Client: The target is serine protease inhibitor 1 from Anisakis simplex.

Target sequence: MMFTPLIVLTLLVLATAEHQCGPNEQWSDCPGCELQCGESDKPCPAMCGDPKCYCSPDQYRRIPDGRCIRKIQCPQH

Starting nanobody, numbered sequentially along its chain: QVQLQESGGGLVQSGGSLRLSCAASRNISSLLSMGWYRQAPGNQRELVASISRGGNTDYVDSVKGRFTISRDIAENTVYLQMNSLNPEDTAVYYCKGMFRDGGIWAHYWGKGTQVTVSS

In silico complex, binder last:
Amino acid sequence: MMFTPLIVLTLLVLATAEHQCGPNEQWSDCPGCELQCGESDKPCPAMCGDPKCYCSPDQYRRIPDGRCIRKIQCPQH
Amino acid sequence: QVQLQESGGGLVQSGGSLRLSCAASRNISSLLSMGWYRQAPGNQRELVASISRGGNTDYVDSVKGRFTISRDIAENTVYLQMNSLNPEDTAVYYCKGMFRDGGIWAHYWGKGTQVTVSS
Repeated sequence: MMFTPLIVLTLLVLATAEHQCGPNEQWSDCPGCELQCGESDKPCPAMCGDPKCYCSPDQYRRIPDGRCIRKIQCPQH
Repeated sequence: QVQLQESGGGLVQSGGSLRLSCAASRNISSLLSMGWYRQAPGNQRELVASISRGGNTDYVDSVKGRFTISRDIAENTVYLQMNSLNPEDTAVYYCKGMFRDGGIWAHYWGKGTQVTVSS
């Protein structure tokens, strides 16, 4: 029964290590579209893509250098 | 197809308060986001407050601490509480939402409501 405590600790460590994302990104197993600044009226696909650190267009935008920023901070809406 | 209808605009003295409402014709519990924009004469429309599907809010710096965006899922309505108004807040206010429409997220705009703040 000594194996049970190691499994619990191992699972906690693996879960935290696998899902480290950059600022304003969250890991998603079913990411949708991303939008860039200036794309506020662009329709985008709602279908799941491959799992990734997702820059959700609900509050965020992807800029050309790869950062995910708050859409309210876009220089143009 | 979604319809958004703003209400609650009007004339108010500087330092006063108004509450805007945006009523949606579809369930807002599953929308991706809603936001309030404003447009003063001669300016581009700017986003001032937004709320995500999960309830997270964000604001432009000029309204932080004065404006509060909120929602009532049961009434399908998003609100903007505006306190400590000043003449620079004078604008037409629009609500905008991202709703699922088939296989896409589509954007819908309300028609706007005038807010006028007198000095």

Consultant: Every structure and outcome here is computed rather than measured in an assay.

Client: What consequence does the binder mutation p.Ser50Tyr have?

Consultant: Predicted binding becomes far weaker, so we keep the starting design. Ser50 in CDR2 hydrogen-bonds to target Gln59. The mutant cannot be placed reliably, perhaps because the ring needs more room than this site offers.

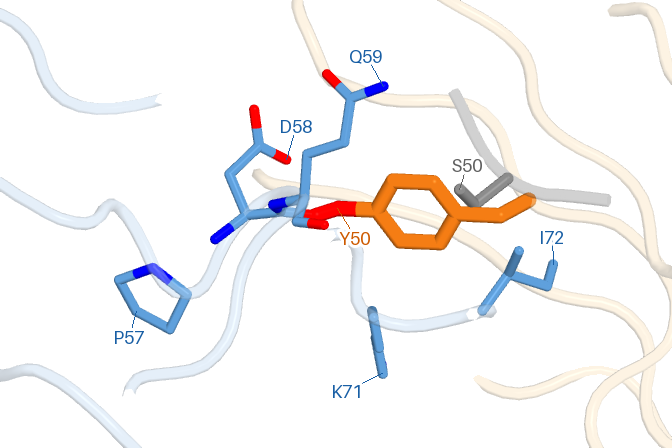
p.Ser50Tyr near target Gln59 and Lys71, with the old side chain gray, the new one orange and target residues blue. Dashes in these pictures mark polar contacts in a single prediction; the discussion ignores those that don't recur across predictions.

Client: Explain what p.Ser50Thr/p.Asp58Glu does.

Consultant: It severely impairs modelled binding and is dropped. Ser50's hydrogen bond and the salt bridge from binder Asp58 to target Arg70 are both at stake, and no trustworthy pose emerges. The chemistry is conserved, so geometry may matter at either position.

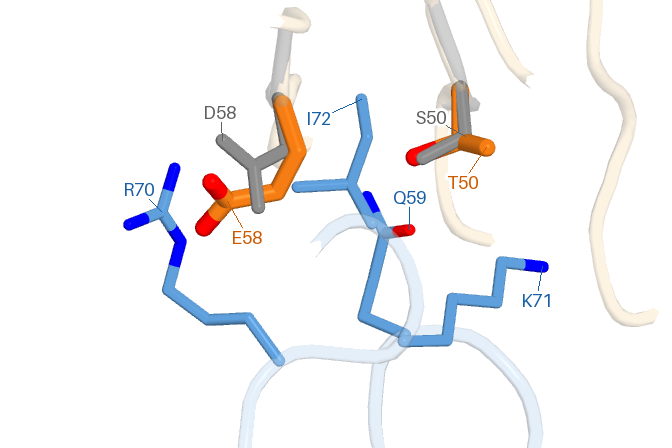
p.Ser50Thr/p.Asp58Glu, laid onto the earlier pose, near target Gln59 and Arg70.

Client: Does p.Ile104Thr make the binder stick better?

Consultant: No, predicted binding stays roughly where it was, so Ile104 remains. Both side chains rest against target Cys44 from CDR3, suggesting that a smaller, more polar branch can serve here.

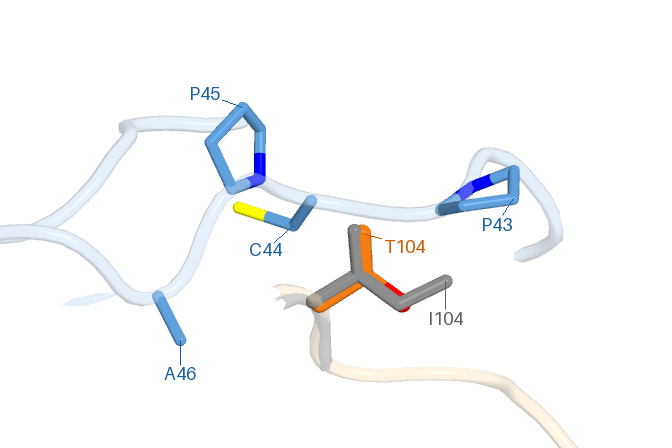
p.Ile104Thr beside target Cys44.

Client: What follows from p.Arg53Ser/p.His107Ser?

Consultant: Predicted binding becomes stronger, making this the best design so far and our new base. Arg53 only grazes target Asp58, whereas Ser53 hydrogen-bonds to it. Ser107 keeps histidine's bond to the target's Ser40 backbone but gives up its other contacts. Framework Tyr37 and Leu47 also gain packing against target His77. Neither mutation can be credited alone.

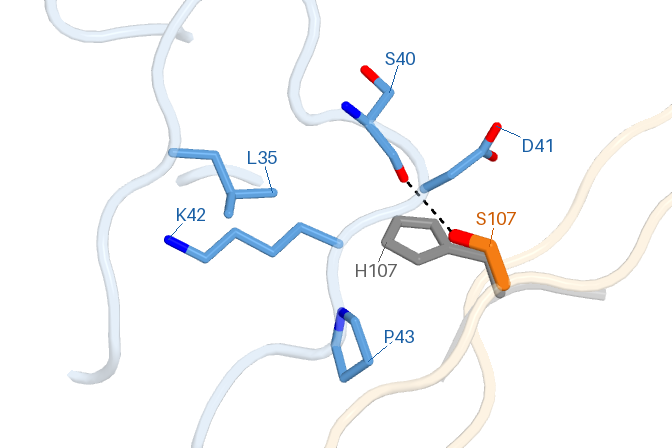
p.His107Ser near target Ser40, Asp41 and Lys42.

Client: What does p.Ser52Gly/p.Thr57Val/p.Ile104Ser do?

Consultant: It greatly impairs modelled binding, so we discard it. Gly52 loses serine's packing against target Gln59, Ser104 scarcely reaches target Cys44, and position 57 stays peripheral. Trimming side chains in both CDR2 and CDR3 may leave too little contact.

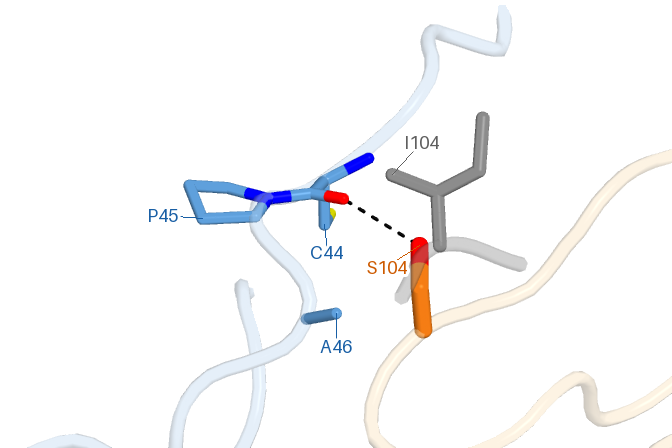
p.Ile104Ser near target Cys44, with the old binder laid onto the new pose.

Client: Does p.Ile104Phe/p.Ser107Tyr improve binding?

Consultant: No, it makes predicted binding worse and is set aside. Phe104 extends its packing to target Pro43 and Pro45, and Tyr107 reaches target Leu35, Asp41 and Arg61. However, binder positions 107 and 96 both lose hydrogen bonds to the target's Ser40 backbone, which may outweigh those gains.

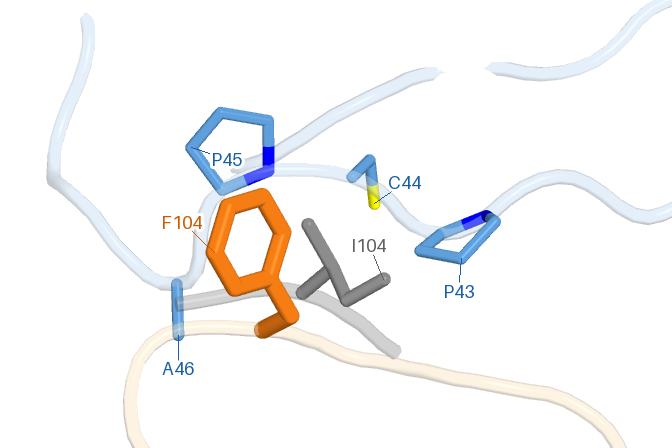
p.Ile104Phe against target Pro43, Cys44 and Pro45.

Client: What consequence does p.Ser33Ile/p.Lys96Asn have?

Consultant: Predicted binding becomes weaker, so neither is kept. Ser33 in CDR1 hydrogen-bonds to target Lys71, and Lys96 in CDR3 forms a salt bridge with target Asp41. Without that hydroxyl and charge, the binder docks differently, with Ile33 against target Ile69 and Gln73, and Asn96 bonded to target Arg67.

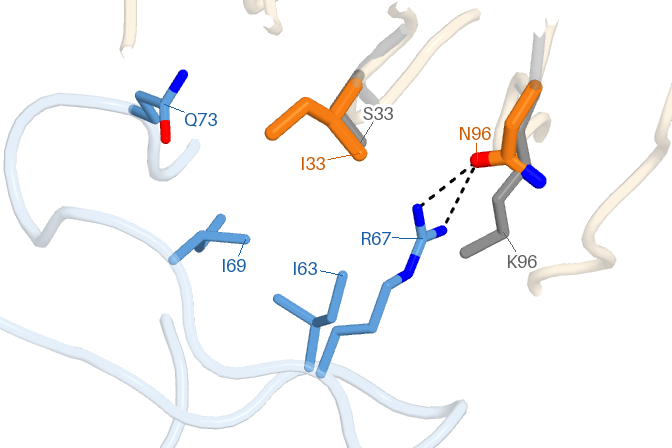
p.Ser33Ile/p.Lys96Asn near target Arg67, Ile69 and Gln73, with the old binder laid onto the new pose.

Client: Explain the effect of p.Met98Leu.

Consultant: It sharply impairs modelled binding, leaving no dependable pose, so Met98 stays. Methionine only brushes target Ser40, Lys42 and Cys44, too little to explain the loss. Its flexible, unbranched chain might help shape CDR3.

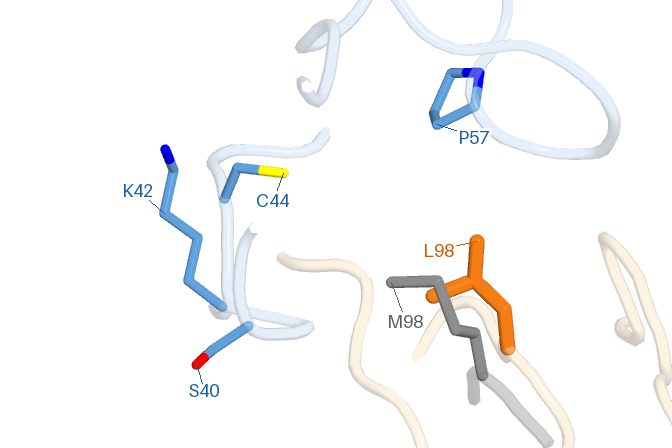
p.Met98Leu near target Ser40, Lys42 and Cys44.

Client: Does p.Ser52Gly/p.Tyr59Asn/p.Trp105Arg help?

Consultant: No, predicted binding is far worse, with no convincing pose, and we drop it. Trp105 pairs backbones with target Cys44 and rests on target Ala46, a nonpolar spot that may not suit arginine. But Ser52's packing side chain and the peripheral Tyr59 ring go too, so the cause is unresolved.

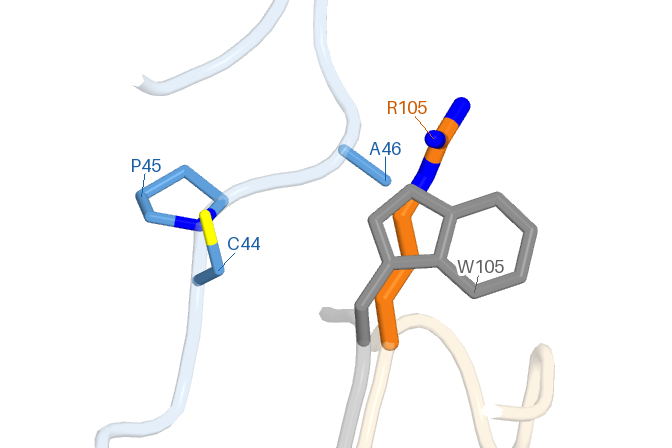
p.Trp105Arg, laid onto the earlier pose, near target Cys44 and Ala46.

Client: What results from p.Leu32Tyr/p.Tyr59Leu/p.Trp105Tyr?

Consultant: Predicted binding becomes weaker, so the set is discarded. Tyr32 keeps leucine's contact with target Asp58 and adds target Pro57 and a hydrogen bond to target Ser56. Tyr105 preserves tryptophan's contacts, and Leu59 remains marginal. Packing elsewhere on target His77 and Cys44 fades, but no single cause stands out.

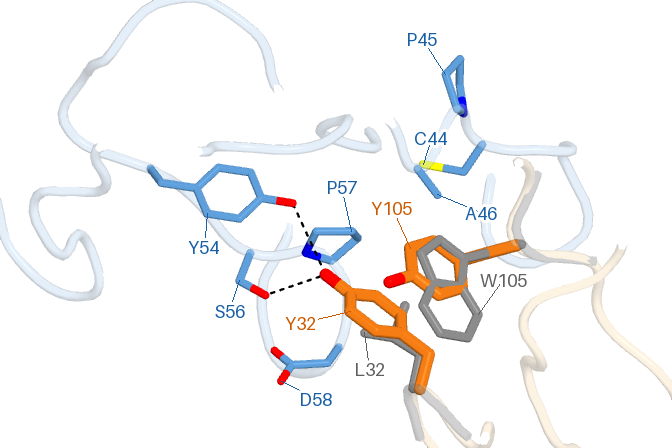
p.Leu32Tyr and p.Trp105Tyr with target Ser56, Pro57, Asp58, Cys44 and Ala46.

Client: Explain what p.Ser52Arg/p.Ser53Thr does.

Consultant: It badly impairs modelled binding and is not kept. Ser52 lies against target Gln59, and Ser53 hydrogen-bonds to target Asp58. Larger side chains may crowd this turn, though the pose is too uncertain to show that.

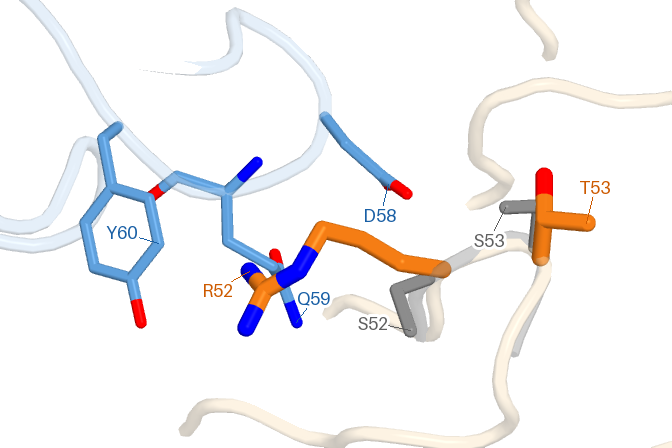
p.Ser52Arg/p.Ser53Thr, laid onto the earlier pose, near target Asp58 and Gln59.

Client: Does p.Ile104Arg make it stick better?

Consultant: No, predicted binding worsens, so isoleucine stays. Arginine still contacts target Cys44, but its charge finds no partner on this proline-flanked patch, a plausible cost. Binder Tyr37 and Leu47 also leave target His77.

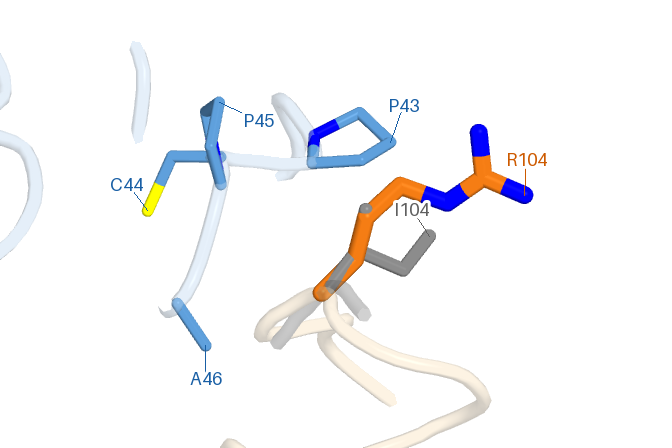
p.Ile104Arg near target Pro43, Cys44 and Pro45.

Client: What consequence does p.Trp105Tyr have alone?

Consultant: Predicted binding becomes stronger, and this is now the best design so far. Tyrosine retains the backbone bond to target Cys44 and the packing on target Ala46, while Ile104 loosens from that cysteine, so the contacts don't explain the gain. The earlier setback with Tyr105 probably involved its companion mutations.

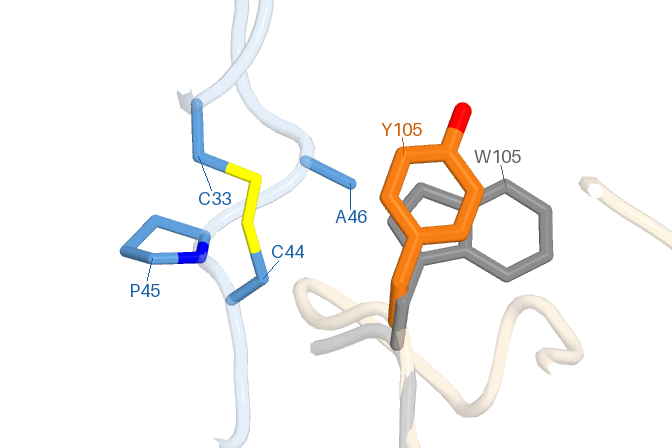
p.Trp105Tyr beside target Cys44 and Ala46.

Client: What does p.Met34Ile/p.Ile104Trp/p.Ala106Leu do?

Consultant: It enhances modelled binding, and all three join the best design so far. Trp104 covers target Pro43, Cys44 and Pro45, which isoleucine now only skims. Leu106 reaches target Pro43, unlike alanine, and binder Ser50 gains a hydrogen bond to target Lys71. Position 34 makes no lasting contact either way. Burying the proline rings plausibly helps, though no mutation is isolated.

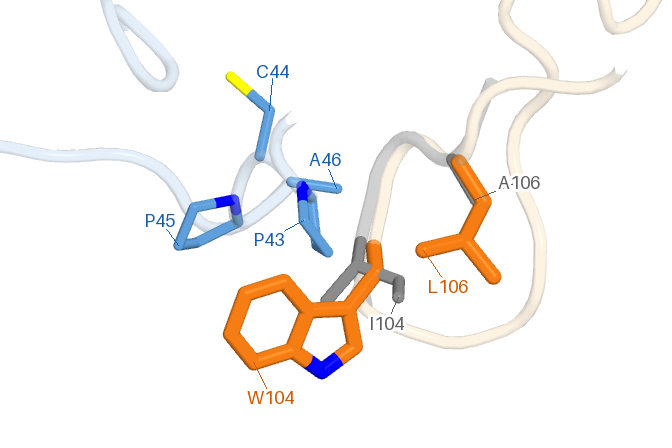
p.Ile104Trp and p.Ala106Leu against target Pro43, Cys44 and Pro45.

Client: Does p.Ser33Thr/p.Leu106Phe improve binding?

Consultant: No, predicted binding stays about level, so neither is adopted. Thr33 keeps serine's contacts with target Asp58, and Phe106 meets target Pro43 as leucine does. Binder positions 33 and 50 lose their bonds to target Lys71, which therefore seem dispensable here.

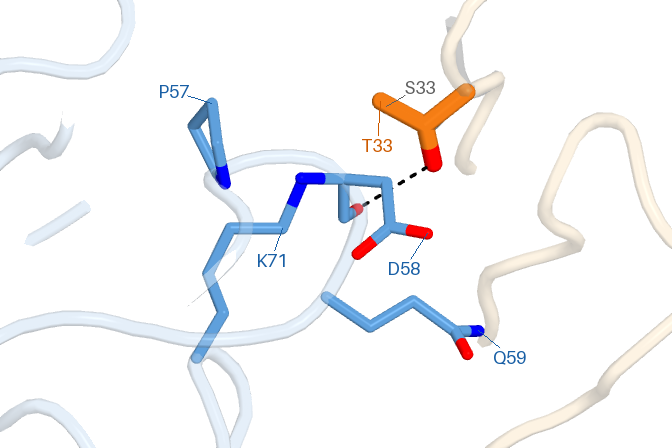
p.Ser33Thr near target Asp58 and Lys71.

Client: What is the consequence of p.Leu32Arg?

Consultant: Essentially none: predicted binding is unchanged, and Leu32 stays. Arginine gives up leucine's packing on target Pro57 and Asp58 without forming a salt bridge. New backbone-mediated bonds from binder Ser33 and Ser53 to that loop may compensate.

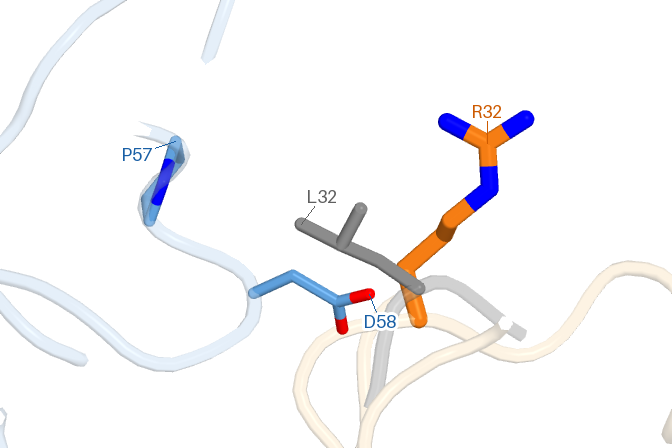
p.Leu32Arg near target Pro57 and Asp58.

Client: Explain what p.Asp58Pro/p.Gly103Met does.

Consultant: It drastically impairs modelled binding, leaving no credible pose, and is dropped. Proline removes the charge that pairs with target Arg70 and may distort CDR2. Gly103 bonds backbone to backbone with target Ala46, where a side chain might not fit. Either could be responsible.

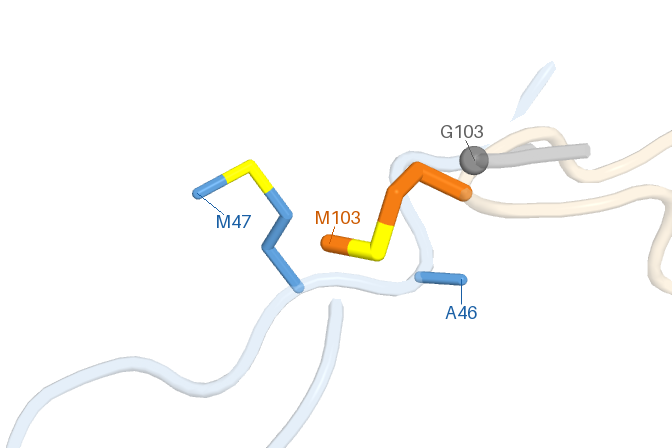
p.Gly103Met, laid onto the earlier pose, near target Ala46 and Met47.

Client: Does p.Ser52Thr make it stick better?

Consultant: No, predicted binding hardly moves, so serine remains. Both residues lie against target Asp58 and Gln59, suggesting that an extra methyl fits without adding much.

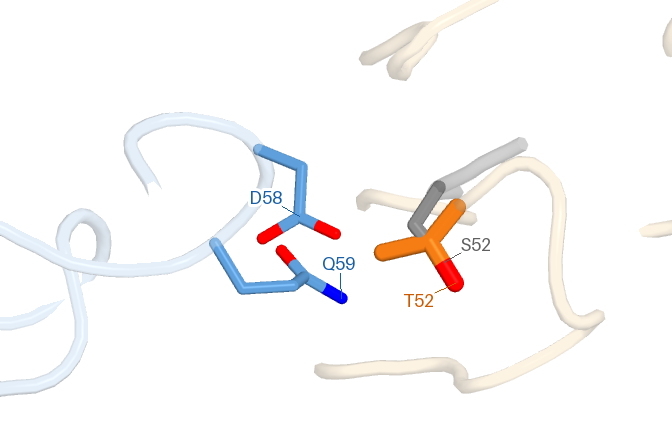
p.Ser52Thr beside target Asp58 and Gln59.

Client: What consequence does p.Tyr59Phe have?

Consultant: Predicted binding is essentially unchanged, and tyrosine stays. Either ring only skirts target Arg70 and Ile72, so the hydroxyl appears to contribute little.

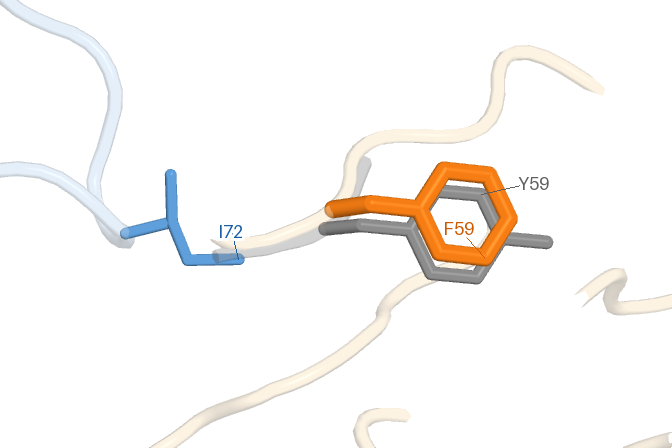
p.Tyr59Phe near target Ile72.

Client: Which design is best overall?

Consultant: The one carrying p.Met34Ile/p.Arg53Ser/p.Ile104Trp/p.Trp105Tyr/p.Ala106Leu/p.His107Ser. It is predicted to bind far better than the start, with moderate confidence in its interface.

Final sequence: QVQLQESGGGLVQSGGSLRLSCAASRNISSLLSIGWYRQAPGNQRELVASISSGGNTDYVDSVKGRFTISRDIAENTVYLQMNSLNPEDTAVYYCKGMFRDGGWYLSYWGKGTQVTVSS

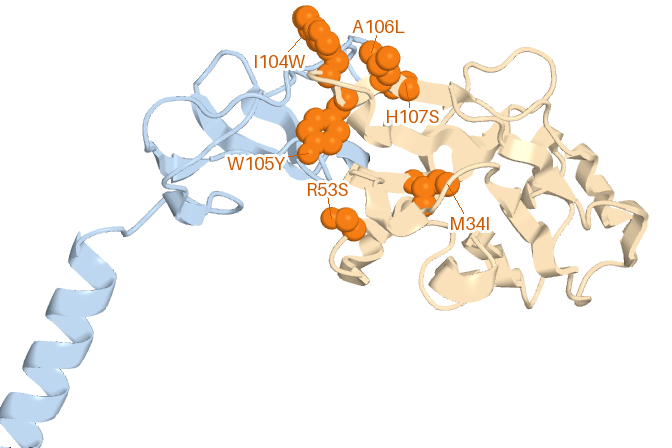
The final complex, with the target pale blue, the binder pale orange and side chains that differ from the start as orange spheres.

Client: What does this target want from a binder?

Consultant: The predictions favor a CDR3 that follows the target's loop from Ser40 to Ala46. Binder Gly103 and Tyr105 pair with its backbone, Trp104 and Leu106 give its prolines nonpolar cover, Ser107 bonds to target Ser40, and Lys96 and Trp109 hold target Asp41.

Around target Asp58 and Gln59, they favor small hydroxyl side chains at binder positions 33, 50, 52 and 53. Binder Asp58 supplies a negative charge for target Arg70, while framework Tyr37, Leu47 and Val60 pack around target Ile72 and His77.

They disfavor tyrosine at binder position 50, leucine at 98 and arginine at 104. Replacing binder Lys96, Asp58 or Gly103, or putting glycine or arginine at 52, also looks risky, though that evidence comes only from combined mutations.